# Fitting a nanobody to a FlgD/Vpr Ig-like domain

A lysine, long and positively charged, lies among the largely hydrophobic strands of this site. The target is a FlgD/Vpr Ig-like domain-containing protein from a Gemmatimonadota bacterium, and the binder is a nanobody.

Target sequence: MHANAPNPFNAETIISFDLPDAGEARLAVFNLAGQQVAQLIDRPLDAGHHTYRWNARTDDGRPLATGVYLYRLEALGMIRSGKRLLLR

Starting nanobody: QVQLQESGGGLVQAGGSLRLSCAASGYTDGIDVMGWYRQAPGKEREFVAAIDDDGRTVYADSVKGRFTISRDNAKNTVYLQMNSLKPEDTAVYYCAAVILKPPISIYWGQGTQVTVSS

The predicted pose of the binder on its target:
Amino acid sequence: MHANAPNPFNAETIISFDLPDAGEARLAVFNLAGQQVAQLIDRPLDAGHHTYRWNARTDDGRPLATGVYLYRLEALGMIRSGKRLLLR
Amino acid sequence: QVQLQESGGGLVQAGGSLRLSCAASGYTDGIDVMGWYRQAPGKEREFVAAIDDDGRTVYADSVKGRFTISRDNAKNTVYLQMNSLKPEDTAVYYCAAVILKPPISIYWGQGTQVTVSS
Repeated sequence: MHANAPNPFNAETIISFDLPDAGEARLAVFNLAGQQVAQLIDRPLDAGHHTYRWNARTDDGRPLATGVYLYRLEALGMIRSGKRLLLR
Repeated sequence: QVQLQESGGGLVQAGGSLRLSCAASGYTDGIDVMGWYRQAPGKEREFVAAIDDDGRTVYADSVKGRFTISRDNAKNTVYLQMNSLKPEDTAVYYCAAVILKPPISIYWGQGTQVTVSS
């Protein structure tokens, strides 16, 4: 019997960041072809620590294949990028 | 600008092994992720394995336990050790490299053929 793996929503899809001030925030996810596959946040956020659990789905709700996905956070006049290694 | 050169493909019997290499050259400073994708005839390119600059790895379910990815950061080279090969593994294998510094850059190699006979 194989032990069940952790739910991928809980372990490998959590995105965390800190905002020093309140402001508009955009968080989007891209595949390696450069295509946007999800827009997770497009709204004002308060200052402080933020944690977003991404469900590894496109905006249409379809699951993403296992692969490498890149996120881009735009907030407070700054752009941050990172990688996520997604196992599905 | 980065150039990727794959090597190590070939013909092997089912159950056999191959080791692929992908060397990055050019302006390779800051490569954050390297990995492998594959494409069988008539199919879309699919993810195989990737490794980041911290050594974290991810594998497609179809290759877990049989394939191992590794990276030599000093040489900007990634390796794919493929064991217990199956005919379903037959494909062109492509190396990819990602630089996350803006603008985000993604580079692909030309591919190397792997053919697994039954």

Nothing here is measured: the structures are modelled, and each effect on binding is a computed judgment of the interface. Numbering runs sequentially along each chain, without an antibody scheme. Every mutation is in the binder, and each mutant is compared with its parent, the best design so far.

## 1. What does P103D do in CDR3?

P103 has no contacts to assign, since the starting design cannot be placed reliably on the target. The mutation is predicted to be very helpful, and this mutant becomes the parent. D103 forms a salt bridge with target R72 and rests against target I79. The charge pair probably anchors the loop.

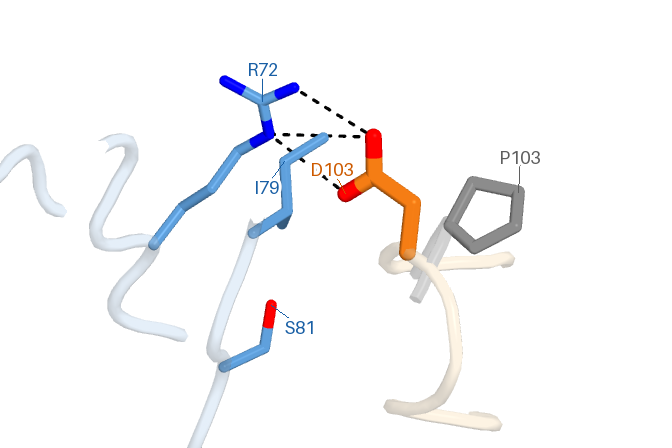
Close-up of P103D with target R72, I79 and S81, showing the old side chain in gray, the new in orange and the target in blue. These views use one predicted model apiece and draw its polar contacts as dashes; the text goes by what most predictions agree on, which may be fewer bonds.

## 2. How does D53I fare in CDR2?

D53 makes a salt bridge with target K83. Isoleucine is predicted to be harmful, so the parent stays. I53 finds no lasting partner, while binder R56 loses target N7 and binder L100 loses target K83. Removing the charge seems to loosen neighboring contacts too.

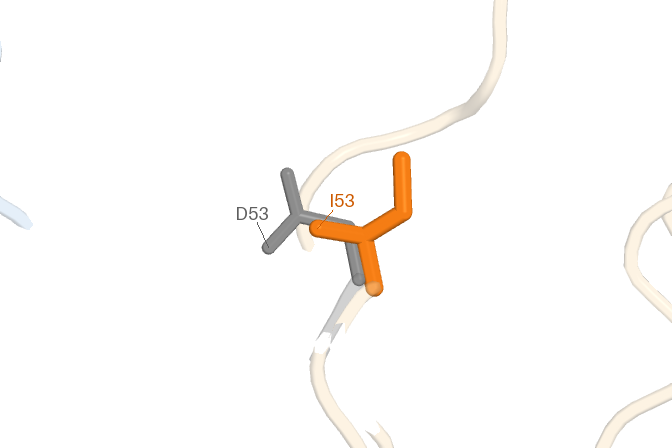
Close-up of D53I, with no target residue near enough to draw.

## 3. What follows from L100F in CDR3?

L100 lies against target S81, G82 and K83. The prediction is very harmful, and leucine is kept. The mutant has no dependable placement, perhaps because a rigid ring fits this stretch of strand less well.

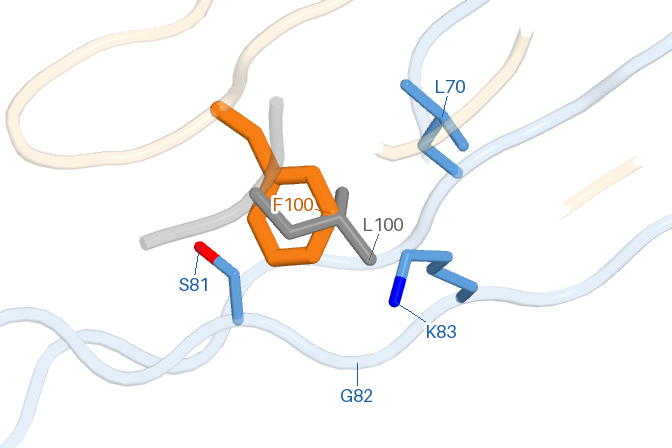
Close-up of L100F with target L70, S81, G82 and K83.

## 4. What does V33T change in CDR1?

V33 touches target V68 and K83. Threonine is predicted to be helpful and is carried forward. T33 keeps only V68, but binder D32 and D52 gain salt bridges with target K83. A polar side chain of similar size may make it easier for these charges to gather.

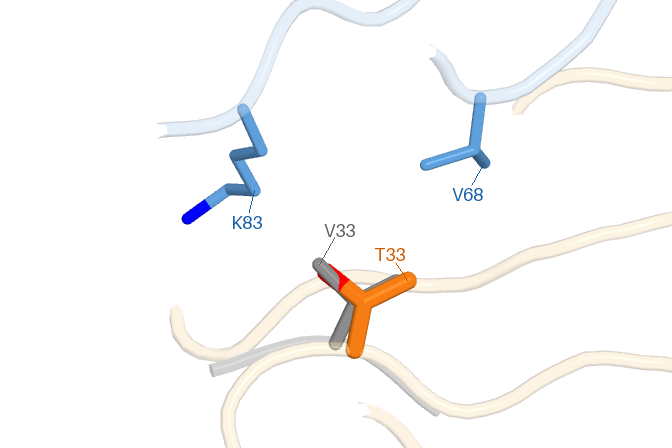
Close-up of V33T with target V68 and K83.

## 5. How does V58I fare in CDR2?

V58 sits against target L85 and L87. The mutation is predicted to be harmless but no improvement, so valine stays. I58 keeps both leucines and also reaches target P8 and G67. An extra carbon apparently fits without adding much.

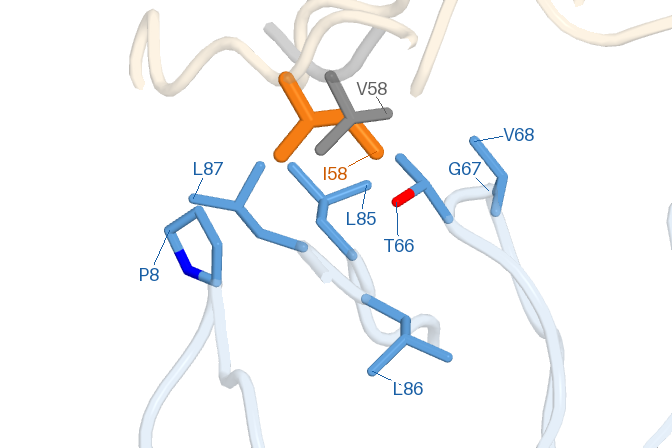
Close-up of V58I with target P8, G67, L85 and L87.

## 6. And V58F?

Phenylalanine replaces the same valine, next to target L85 and L87. This is predicted to be very harmful and is dropped. F58 still touches both, but binder T33 loses target V68, and binder D52 loses target L85 and its salt bridge with K83. The ring probably pushes its neighbors off the surface.

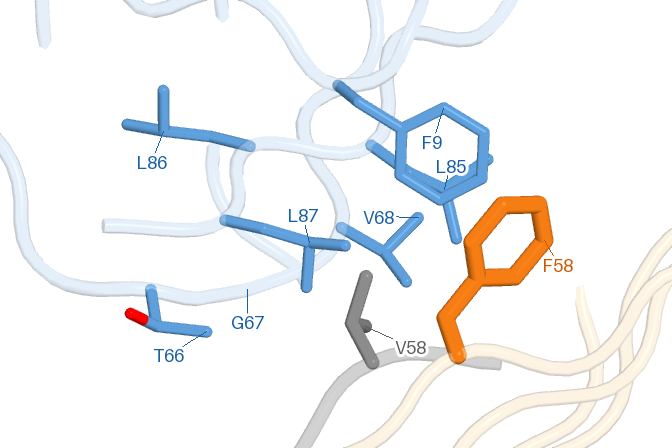
Close-up of V58F with target G67, V68, L85 and L87.

## 7. What does L100F do alongside T33?

In this parent, L100 again contacts target S81, G82 and K83. The mutation is predicted to be harmful, and the parent stands. F100 keeps those contacts and adds target L70, and binder W108 reaches target A33, but binder R56 loses its hydrogen bond to the backbone of target N7. Making room for the ring may shift the whole nanobody.

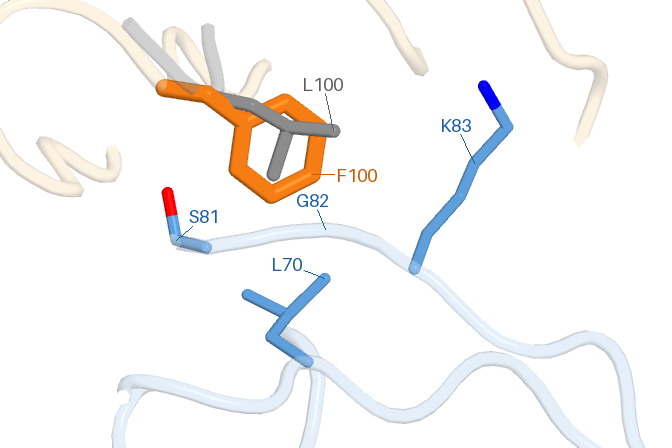
Close-up of L100F with target L70, S81, G82 and K83.

## 8. What comes of D103Y?

D103 touches target R72 and I79 and makes a salt bridge with the arginine. Tyrosine is predicted to be very harmful, so aspartate remains. Y103 holds only I79, which suggests that nonpolar contact cannot replace the charge pair.

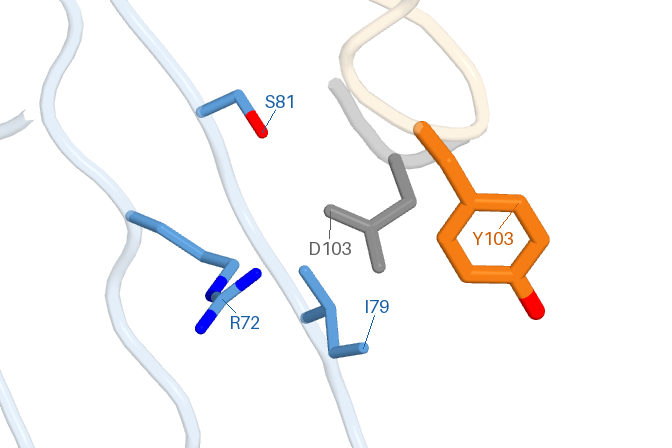
Close-up of D103Y with target R72, I79 and S81.

## 9. What about D103R?

This mutation reverses the charge facing target R72 and I79. It is predicted to be very harmful and is set aside. R103 has no persistent contact, and binder L100 loses target S81. Repulsion between the arginines likely displaces the loop.

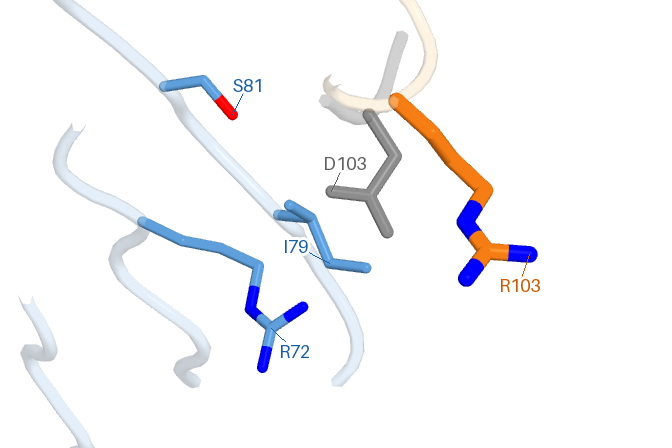
Close-up of D103R with target R72, I79 and S81.

## 10. How does D32Y fare in CDR1?

D32 leans on target K83 and forms a salt bridge with it. The predicted effect is very harmful, leaving the parent unchanged. The mutant's position on the target becomes uncertain. Lost charge and added bulk may both contribute.

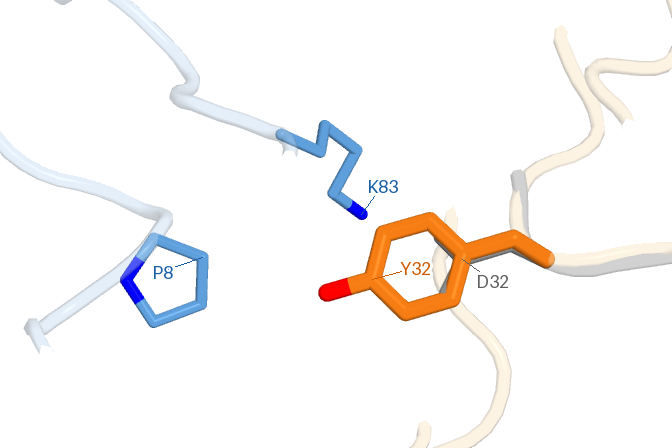
Close-up of D32Y with target P8 and K83.

## 11. What does R56N do in CDR2?

R56 hydrogen-bonds to the backbone of target N7, touches target P8 and lies near the positive target K83. Asparagine is predicted to be helpful, making this mutant the parent. N56 keeps P8, and binder D52 gains a hydrogen bond to target N7. Removing a like charge beside the lysine plausibly explains the gain.

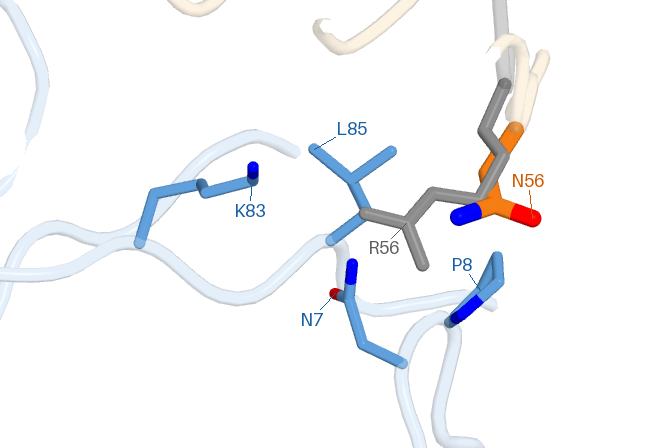
Close-up of R56N with target N7, P8, K83 and L85.

## 12. What follows from I106V in CDR3?

I106 contacts target L32 and L70. Valine is predicted to be harmless, with no gain, and is not adopted. V106 keeps only L32, which binder V98 now also reaches, while binder L100 loses target K83. These shifts may roughly cancel.

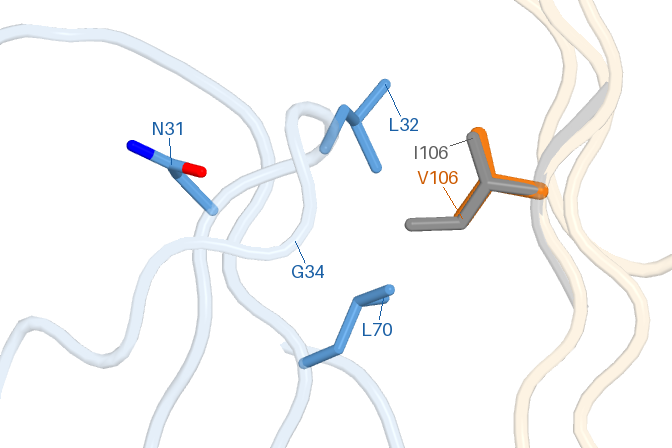
Close-up of I106V with target N31, L32, G34 and L70.

## 13. How does L100D fare?

Aspartate replaces the leucine lying along target S81, G82 and K83. The mutation is predicted to be very harmful and is discarded. No reliable arrangement of the complex emerges. Despite the nearby lysine, this position seems to need nonpolar packing.

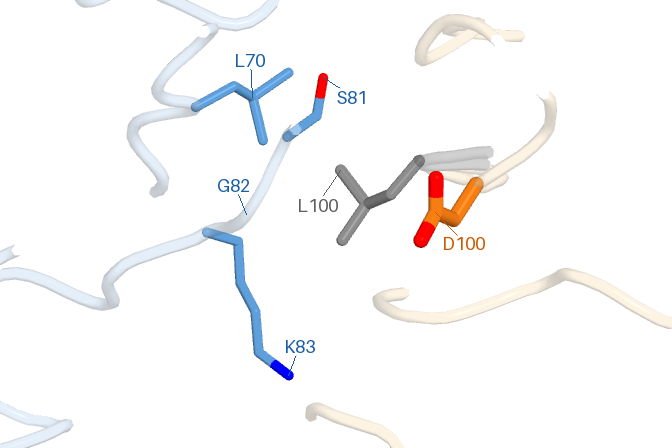
Close-up of L100D with target L70, S81, G82 and K83.

## 14. What does D32E change?

This mutation lengthens the acid that pairs with target K83. It is predicted to be harmful, so D32 stays. E32 only grazes the lysine, and the salt bridge is gone. Reach evidently matters as well as charge.

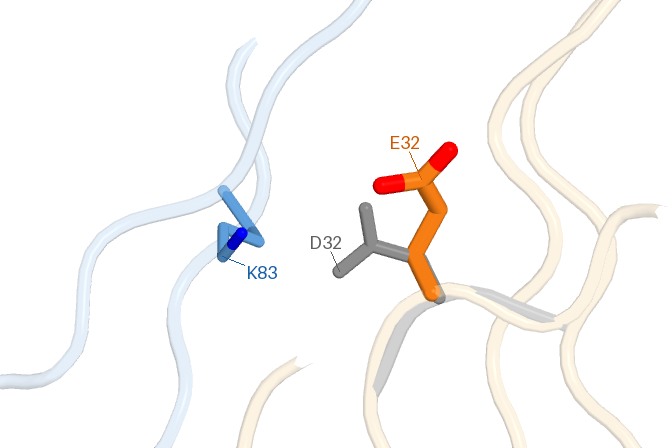
Close-up of D32E with target K83.

## 15. What comes of Y59E in CDR2?

Y59 just brushes target T66 and L87. The prediction is harmless, about level with the parent, which is retained. E59 only skims T66, and binder V98 gains target L32. This position is probably too peripheral to matter much.

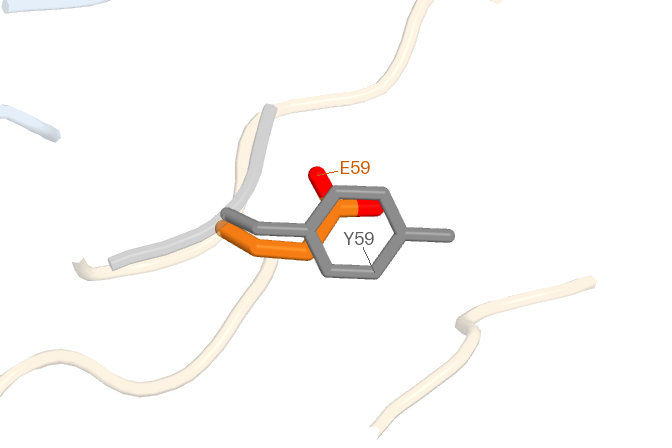
Close-up of Y59E, with no target residue near enough to draw.

## 16. What does L100A do?

Alanine shortens the side chain that meets target S81, G82 and K83. Predicted to be very harmful, it is not kept. A100 makes no consistent contact, and binder D52 loses both its hydrogen bond to target N7 and its salt bridge with target K83. Leucine's packing appears to support the wider interface.

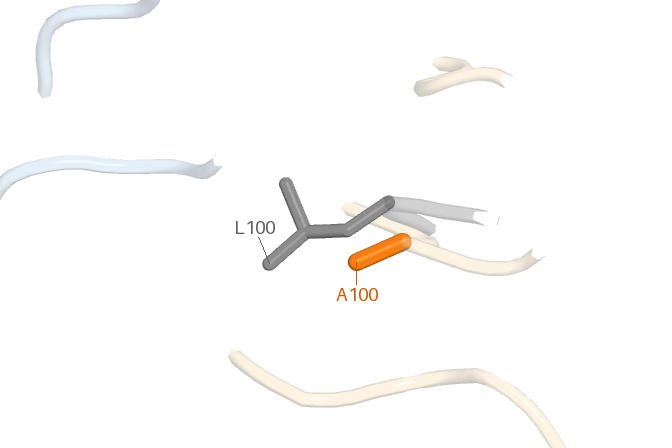
Close-up of L100A, with no target residue near enough to draw.

## What this target wants

The best design carries V33T, R56N and P103D. It has a confidently modelled interface and is predicted to bind far better than the start.

Final nanobody: QVQLQESGGGLVQAGGSLRLSCAASGYTDGIDTMGWYRQAPGKEREFVAAIDDDGNTVYADSVKGRFTISRDNAKNTVYLQMNSLKPEDTAVYYCAAVILKPDISIYWGQGTQVTVSS

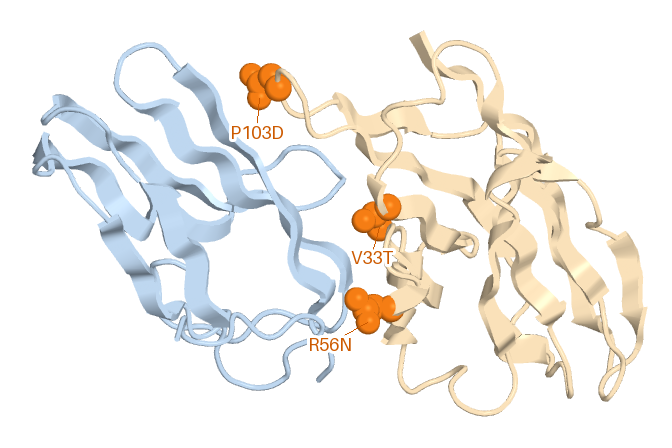
The final complex, with the target pale blue, the binder pale orange and the side chains that differ from the start as orange spheres.

The predictions favor acids facing the target's positive charges: binder D32, D52 and D53 around K83, and binder D103 against R72. Near that lysine, they prefer the small polar T33 and the neutral N56 in the binder.

Nonpolar packing carries much of the rest. The predictions favor leucine at binder position 100, along target S81 to K83, and valine or isoleucine at binder position 58, against target L85 and L87. Binder Y37, V98, I104, I106 and W108 together cover target L32 and L70, while binder F47 meets target T66 and G67. Binder positions 59 and 106 tolerate the changes tried.

In the binder, the predictions argue against aromatic rings at 32, 58, 100 and 103, arginine at 56 or 103, isoleucine at 53, a longer acid at 32, and a small or acidic side chain at 100.